# Binding a strand edge and a helix with a nanobody

An exposed protein strand offers backbone groups that need hydrogen-bond partners, while the side chains around it may be greasy or charged. A binder has to accommodate all of these while displacing water. That is the problem at this site on an ATP-binding protein from Mycobacteriales, where a strand lies beside a helix. Nothing here has been assayed: structures and effects on binding are all model predictions.

Target sequence: MMTHRGGRHMAVEVKIGITDSPRELTIASTLTSDKAFAEVEAALGGKQQLLSLVDDKGARYLIPVTKIAYVEVGASENRRVGFGS

Starting nanobody: QVQLQESGGGLVQPGGSLRLSCAASGSRILFPLMGWYRQTPGNQRELVATIRLDGSATYADSLKGRFTISRENAENTVYLQMNSLKPEDTAIYYCKYDRGSYSSGGGAYWGQGTQVTVSS

The two are predicted to dock like this:
């Protein structure tokens, strides 16, 4: 009996721009898009020092709020979001 | 892709109030800086107010005390409460959402503008 890895993961792509750097961190979050956005808003809205996210492999990322330039929350797994025109 | 839409402009008498709104559609981006600018014919757009992600705001000196900027991050929306309006406040008002200078994806988005007319 061969066991197959389960279906598609439901990750939401969270892209984090880093202050004073061209670098952009991408985290595949298992949260829904709405929950990921709410978590980011809570962290960045003034009372927290860190944004904490867990990716789809269980790894935890701790990002100092002072190092965050912007956050983009995708609607679906691995989807990249472009600029406005 | 982000598209911005202003609303809340219109005709108002001197001393009146208006509340402008700007909503973003498309991508869900938390912008570090949102703001309002205004423009009269033949002039450059001038800053009215900006607001950072943490809610801290900066206003043009000439507007101190009459206008209040606020933002609702969950709705990706910025507001401008305009009180004690004067004829010289007549202009097209634009919202601006800015991703910052180091964004790999580039800088700022502008709305299409909403007309505010203050006349007796």
């Amino acid at each position: 009996m061969m066991t197959h890895r389960g279906g598609r993961h439901m990750a939401v792509e969270v892209k984090i721009g880093i202050t004073d750097s061209p670098r952009e961190l991408t985290i595949a979050s298992t949260l829904t898009s709405d929950k990921a956005f709410a978590e980011v808003e809570a962290a960045l809205g003034g009372k927290q020092q860190l944004l904490s996210l867990v990716d789809d492999k269980g790894a935890r990322y701790l990002i100092p709020v002072t190092k965050i330039a912007y956050v983009e929350v995708g609607a679906s797994e691995n989807r990249r979001v472009g600029f406005g025109s | 892709q982000v598209q911005l839409q202003e609303s809340g402009g219109g005709l108002v008498q001197p001393g009146g109030s208006l509340r402008l709104s700007c909503a973003a559609s498309g991508s869900r981006i938390l912008f570090p800086l949102m703001g309002w600018y205004r423009q009269t014919p033949g002039n450059q757009r001038e800053l009215v107010a900006t607001i950072r992600l943490d809610g801290s705001a900066t206003y043009a000196d000439s507007l101190k005390g009459r206008f209040t900027i606020s933002r609702e991050n969950a709705e990706n929306t910025v507001y401008l409460q305009m009180n004690s309006l004067k004829p010289e406040d007549t202009a097209i008002y634009y919202c601006k959402y800015d991703r910052g200078s180091y964004s790999s994806g580039g800088g700022a988005y502008w709305g299409q503008g909403t007309q505010v007319t203050v006349s007796s």

Numbering is sequential along each chain rather than by an antibody scheme, and residues are the binder's unless assigned to the target. Each mutant is compared with the baseline, the best design so far.

## The strand and its neighbouring loops

We begin with alanine in place of Pro32, isoleucine in place of Leu33 and proline in place of Ser104. Pro32 rests on target Ala69, Leu33 has no steady contact, and Ser104 grazes target Pro22. The mutant is predicted to bind much worse. The model cannot place it confidently, so contacts offer no explanation.

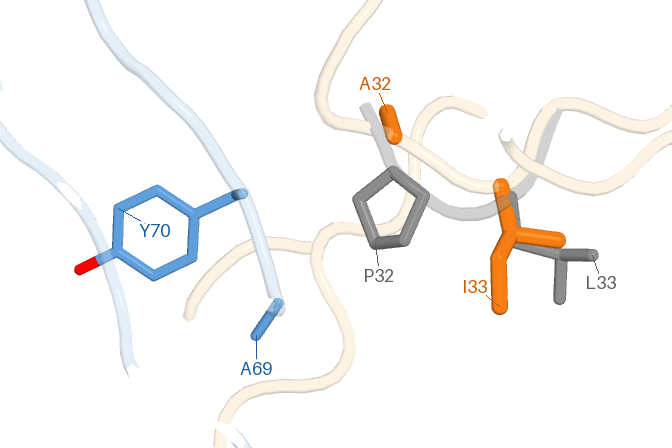
Alanine at 32 and isoleucine at 33 near target Ala69 and Tyr70, with old side chains gray, new ones orange and target residues blue. These views use one predicted model apiece and draw its polar contacts as dashes; the discussion ignores those that don't recur across predictions.

Next come lysine in place of Gly26, proline in place of Gly100 and aspartate in place of Ser104. Neither glycine touches the target steadily, and Ser104 only brushes it. The predicted effect is strongly positive, and all three mutations enter the baseline. Lys26 forms a salt bridge with target Glu72, while Pro100 and Asp104 make no steady contact. The pose shifts, bringing Ile29 onto target Tyr70 and Pro32 onto target Ile68, as Arg99 leaves that tyrosine. Charge pairing plausibly helps, though the credit is shared.

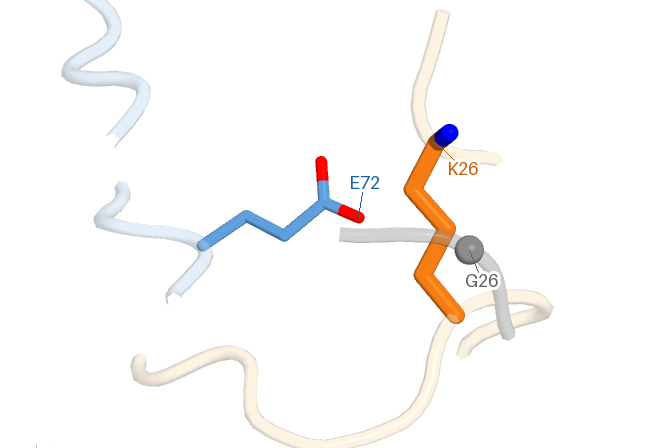
Lysine in place of Gly26, with target Glu72.

Now take threonine in place of Ala57, aspartate in place of Ser101 and asparagine in place of Tyr102. Only the tyrosine reaches the target, skimming its Asp20. By the model, this mutant is far less likely to bind. None of the new residues makes steady contact, and Pro32 loses its packing against target Leu44. These small changes hardly explain so large a drop.

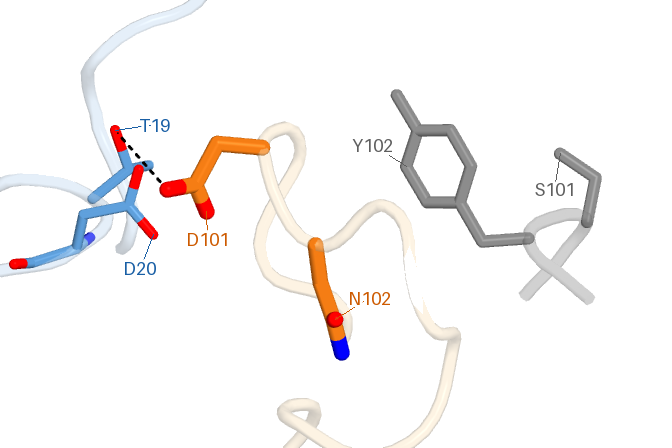
Aspartate at 101 and asparagine at 102, with target Thr19 and Asp20.

Aspartate in place of Ser101 returns, with proline in place of Ala108; neither original residue has a steady contact. This pair is predicted to bind better and is carried forward. The new residues also stay off the target, but Tyr97 gains packing on target Ala69, and Arg99 hydrogen-bonds to the backbone of target Ile18 and Ser21. The benefit may come indirectly, through the shape of the CDR3 loop.

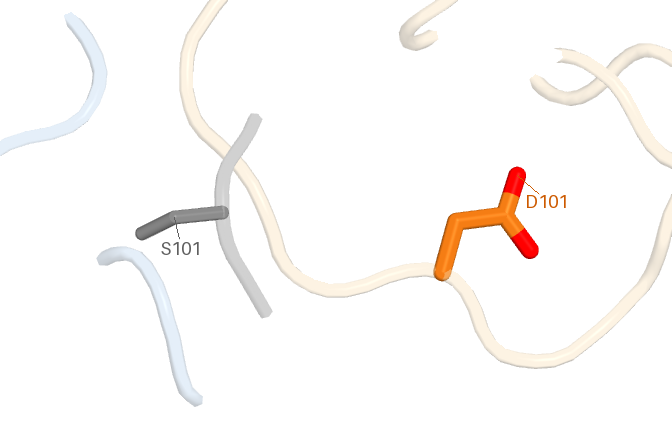
Aspartate in place of Ser101, with no target residue near enough to draw.

## CDR1 along the strand edge

Consider asparagine in place of Leu30 and glycine in place of Pro100. Leu30 lies against Phe37, Val40 and Glu41 of the target helix and pairs its backbone with target Val71. Pro100 by now touches target Thr19. The predicted effect is strongly negative, and no reliable pose emerges. A polar amide probably suits the greasy helix face poorly, and glycine may loosen CDR3.

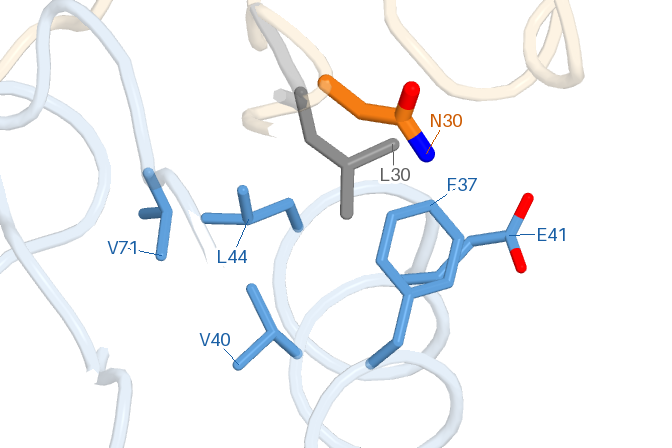
Asparagine in place of Leu30, with target Phe37, Val40, Glu41, Leu44 and Val71.

Asparagine in place of Leu30 appears again, with arginine in place of Phe31 and valine in place of Tyr97. Both aromatic rings lean on target Tyr70, and Tyr97 also meets target Ala69. Binding is predicted to be much worse, with the placement uncertain. Losing nonpolar cover on both helix and strand is a likely cause.

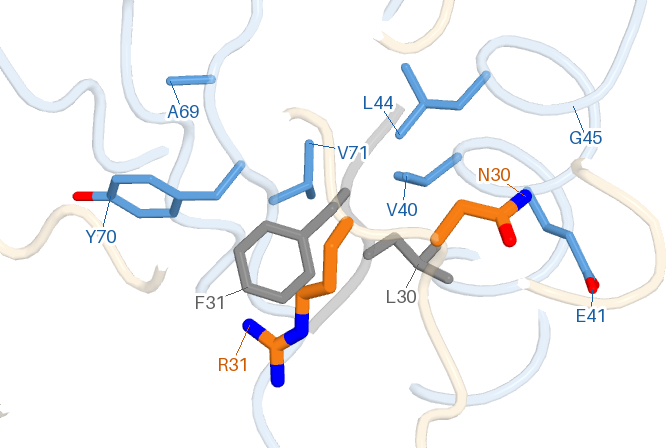
Asparagine at 30 and arginine at 31, with target residues including Val40, Leu44 and Tyr70.

Glycine in place of Lys26 and alanine in place of Phe31 alter the partners of target Glu72 and Tyr70, respectively. The model makes this mutant far less likely to bind. The salt bridge disappears, although Ala31 still touches the tyrosine. The pose shifts, and Arg99 loses its backbone partners and its contact with target Ala69. Both the missing charge and the smaller packing surface may contribute.

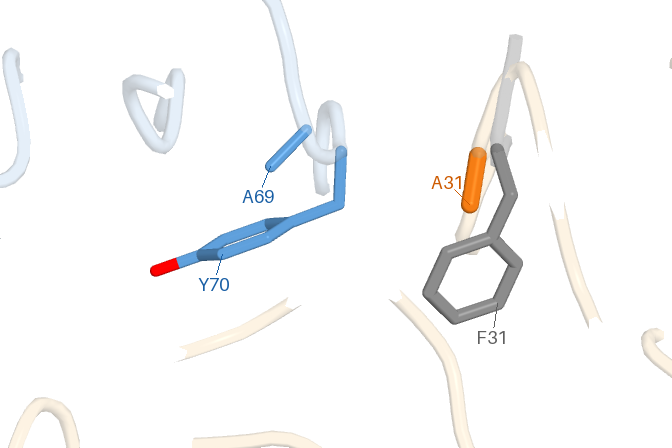
Alanine in place of Phe31, with target Ala69 and Tyr70.

The next mutant carries glutamate in place of Arg28, methionine in place of Ile29 and leucine in place of Tyr97. On the target, Arg28 forms a salt bridge with Asp34, hydrogen-bonds to Ser33, packs against Phe37 and pairs backbones with Val73. Ile29 covers target Tyr70 and Glu72, and Tyr97 covers target Ala69 and Tyr70. The predicted effect is strongly negative, with no dependable pose. Repulsion between Glu28 and target Asp34 is a reasonable, though unisolated, suspect.

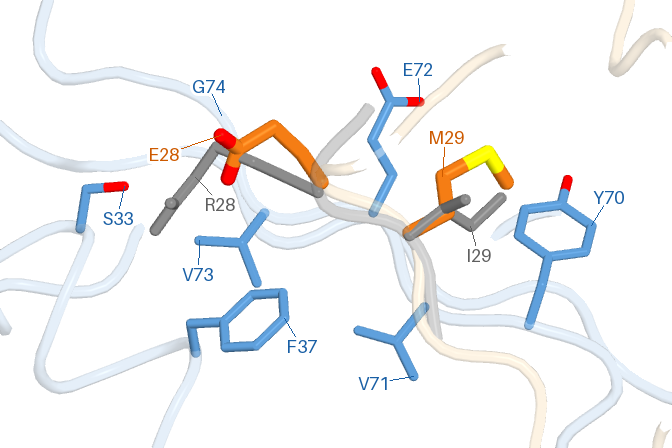
Glutamate at 28 and methionine at 29, with target residues including Ser33, Phe37, Tyr70 and Glu72.

Now combine glycine in place of Lys26, glutamine in place of Pro32 and glycine in place of Pro100. The lysine pairs with target Glu72, Pro32 touches target Leu44 and Ile68, and Pro100 touches target Thr19. This mutant is predicted to bind worse. Unlike proline, Gln32 has a backbone NH, and it pairs with target Ala69 while also hydrogen-bonding to the backbone of target Val65 and Ile68. However, neither glycine makes steady contact and Tyr97 leaves the strand, losses that may outweigh the new bonds.

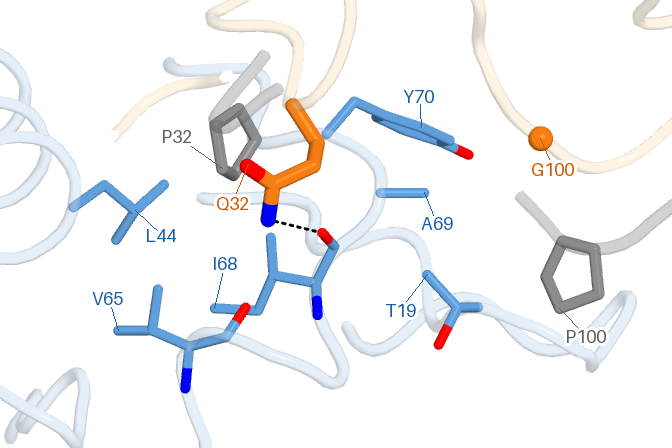
Glutamine at 32 and glycine at 100, with target residues including Thr19, Val65, Ile68 and Ala69.

## The helix face and the strand beside it

Here we have arginine in place of Leu30, glutamine in place of Asp54 and lysine in place of Pro100. Leu30 sits on the helix, Asp54 grazes target Gly45, and Pro100 meets target Thr19. The mutant is much less likely to bind, by the model, which settles on no pose. Burying a charge against target Phe37 and Val40 would probably be costly.

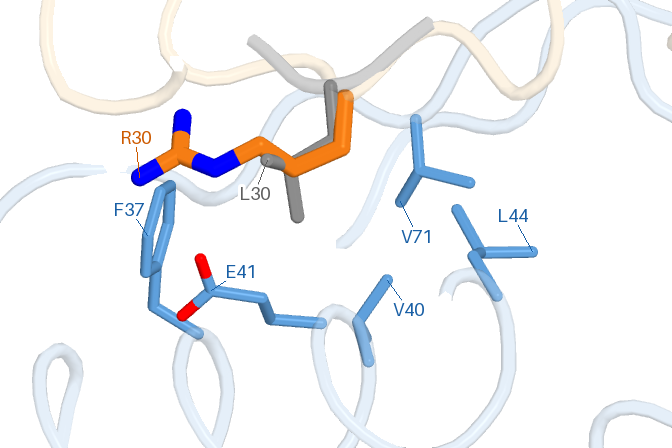
Arginine in place of Leu30, with target Phe37, Val40, Glu41, Leu44 and Val71.

Another mutant has methionine in place of Phe31, tyrosine in place of Asp54 and serine in place of Pro100, at the contacts with target Tyr70, Gly45 and Thr19, respectively. It is predicted to bind much worse. With no trustworthy pose, we can only suggest that giving up a flat ring and a rigid proline weakens the fit.

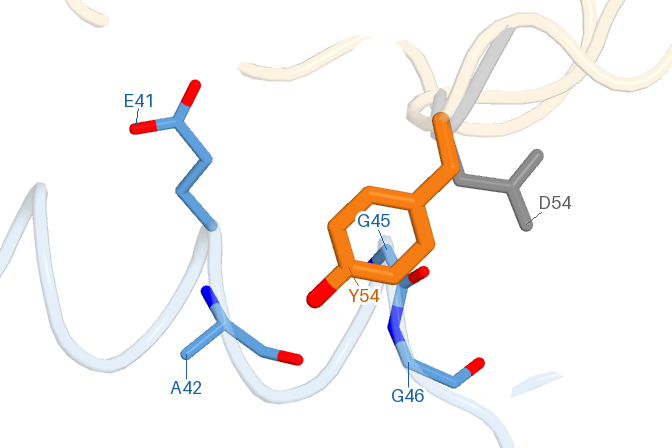
Tyrosine in place of Asp54, with target Glu41, Ala42, Gly45 and Gly46.

Next are phenylalanine in place of Leu30, glutamine in place of Leu53 and arginine in place of Tyr97. Leu53 shares the helix with Leu30, covering target Glu41, Leu44 and Gly45, while Tyr97 lies on the strand. The predicted effect is strongly negative, and the pose is unresolved. Phenylalanine may be too bulky at 30, and the other mutations put polar groups against nonpolar surfaces.

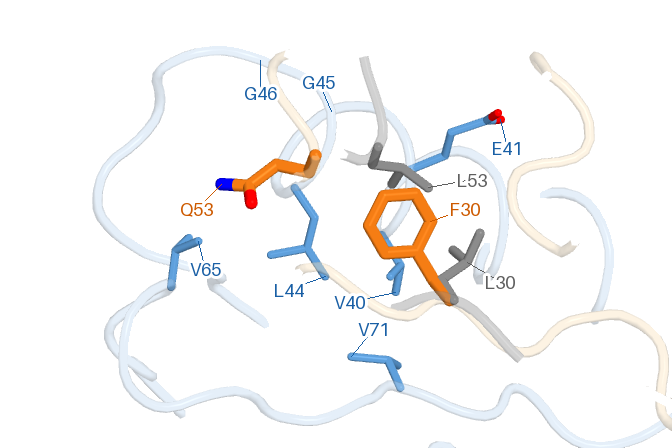
Phenylalanine at 30 and glutamine at 53, with target residues including Val40, Glu41, Leu44 and Gly45.

The same helix and strand contacts change with isoleucine in place of Leu30, asparagine in place of Leu53 and isoleucine in place of Tyr97. Predicted binding is again much worse. Ile30 keeps leucine's contacts and adds target Leu44. Asn53 hydrogen-bonds to that residue's backbone but covers less of the helix, Ile97 makes no steady contact, and Arg99 lets go of target Ile18, Thr19 and Ser21. The damage may therefore lie mainly outside position 30.

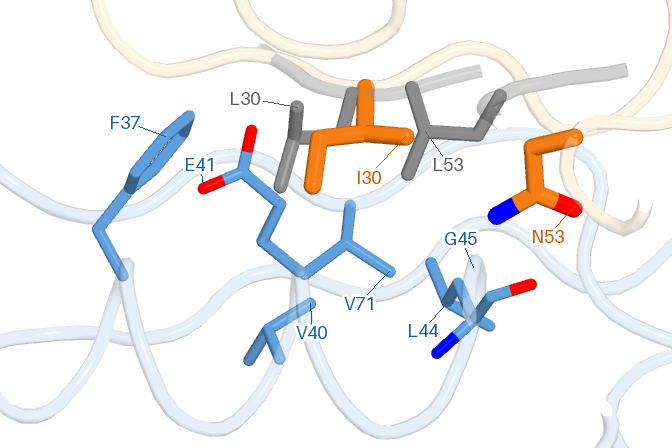
Isoleucine at 30 and asparagine at 53, with target residues including Phe37, Val40, Leu44 and Gly45.

Take tyrosine in place of Leu30, serine in place of Pro32 and phenylalanine in place of Leu53. All three original residues touch the helix, and Pro32 also reaches target Ile68. By the model, binding becomes far less likely, and no convincing pose is found. Crowding by the added rings is one possibility.

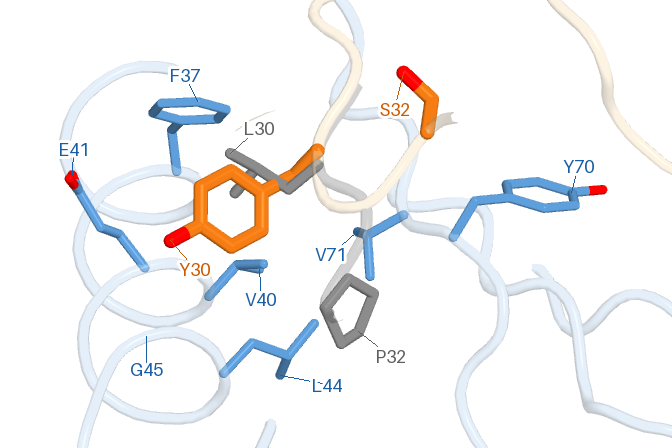
Tyrosine at 30 and serine at 32, with target residues including Phe37, Val40, Leu44 and Val71.

Now put leucine in place of Ile29, methionine in place of Phe31 and aspartate in place of Leu53. The first two positions contact target Tyr70, and Leu53 contacts the helix. The predicted effect is strongly negative, without a credible pose. Aspartate would bring a like charge near target Glu41, though altered strand packing could matter too.

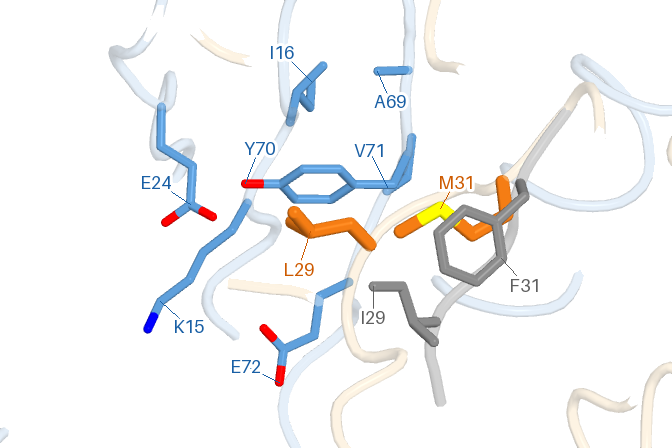
Leucine at 29 and methionine at 31, with target residues including Tyr70, Val71 and Glu72.

Serine in place of Pro32 and phenylalanine in place of Leu53 recur, now with phenylalanine in place of Tyr97. Pro32 touches target Leu44 and Ile68, Leu53 the helix, and Tyr97 target Ala69 and Tyr70. This mutant is predicted to bind better and becomes the baseline. Ser32 pairs backbones with target Ala69 and hydrogen-bonds to the backbone of target Ile68, while Phe53 keeps leucine's helix contacts. Phe97 has no steady contact, but Arg99 and Pro100 move onto the strand, with Arg99 giving up its backbone bonds. Extended strand pairing may explain the gain. The result also casts suspicion on Tyr30 in the earlier mutant containing Ser32 and Phe53.

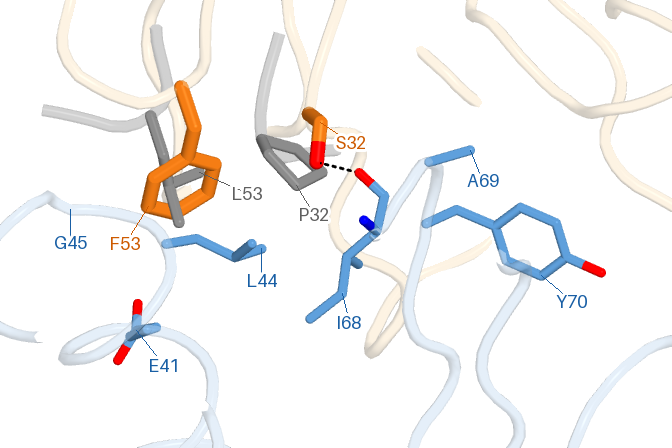
Serine at 32 and phenylalanine at 53, with target residues including Glu41, Leu44, Ile68 and Ala69.

## The whole interface

This last baseline is the best design overall and is predicted to bind much better than the start. It carries Lys26, Ser32, Phe53, Phe97, Pro100, Asp101, Asp104 and Pro108.

Final nanobody: QVQLQESGGGLVQPGGSLRLSCAASKSRILFSLMGWYRQTPGNQRELVATIRFDGSATYADSLKGRFTISRENAENTVYLQMNSLKPEDTAIYYCKFDRPDYSDGGGPYWGQGTQVTVSS

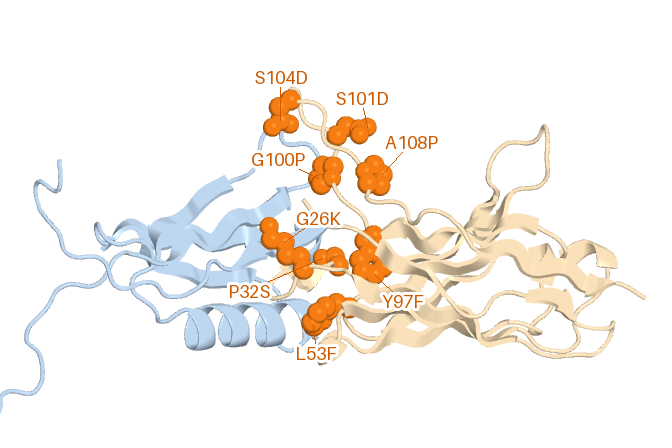
The final complex, with the target pale blue, the binder pale orange and side chains that differ from the start as orange spheres.

The predictions favor a CDR1 that runs along the target strand, with the backbones of residues 28, 30 and 32 pairing with target Val73, Val71 and Ala69. Position 32 suits serine, which can donate a backbone hydrogen bond. Positive side chains at 26 and 28 complement target Glu72 and Asp34. The helix appears to want a leucine-sized aliphatic residue at 30 and a hydrophobic one, such as phenylalanine, at 53. Ile29, Phe31, Arg99 and Pro100 surround target Tyr70, while Tyr102 lies along the target loop from Pro22 to Glu24.

Because mutations came in groups, the warnings are inferences too. The predictions argue against polar, charged or aromatic residues at 30, polar or acidic ones at 53, negative charge at 28, and giving up Lys26, Pro100 or the rings at 31 and 97.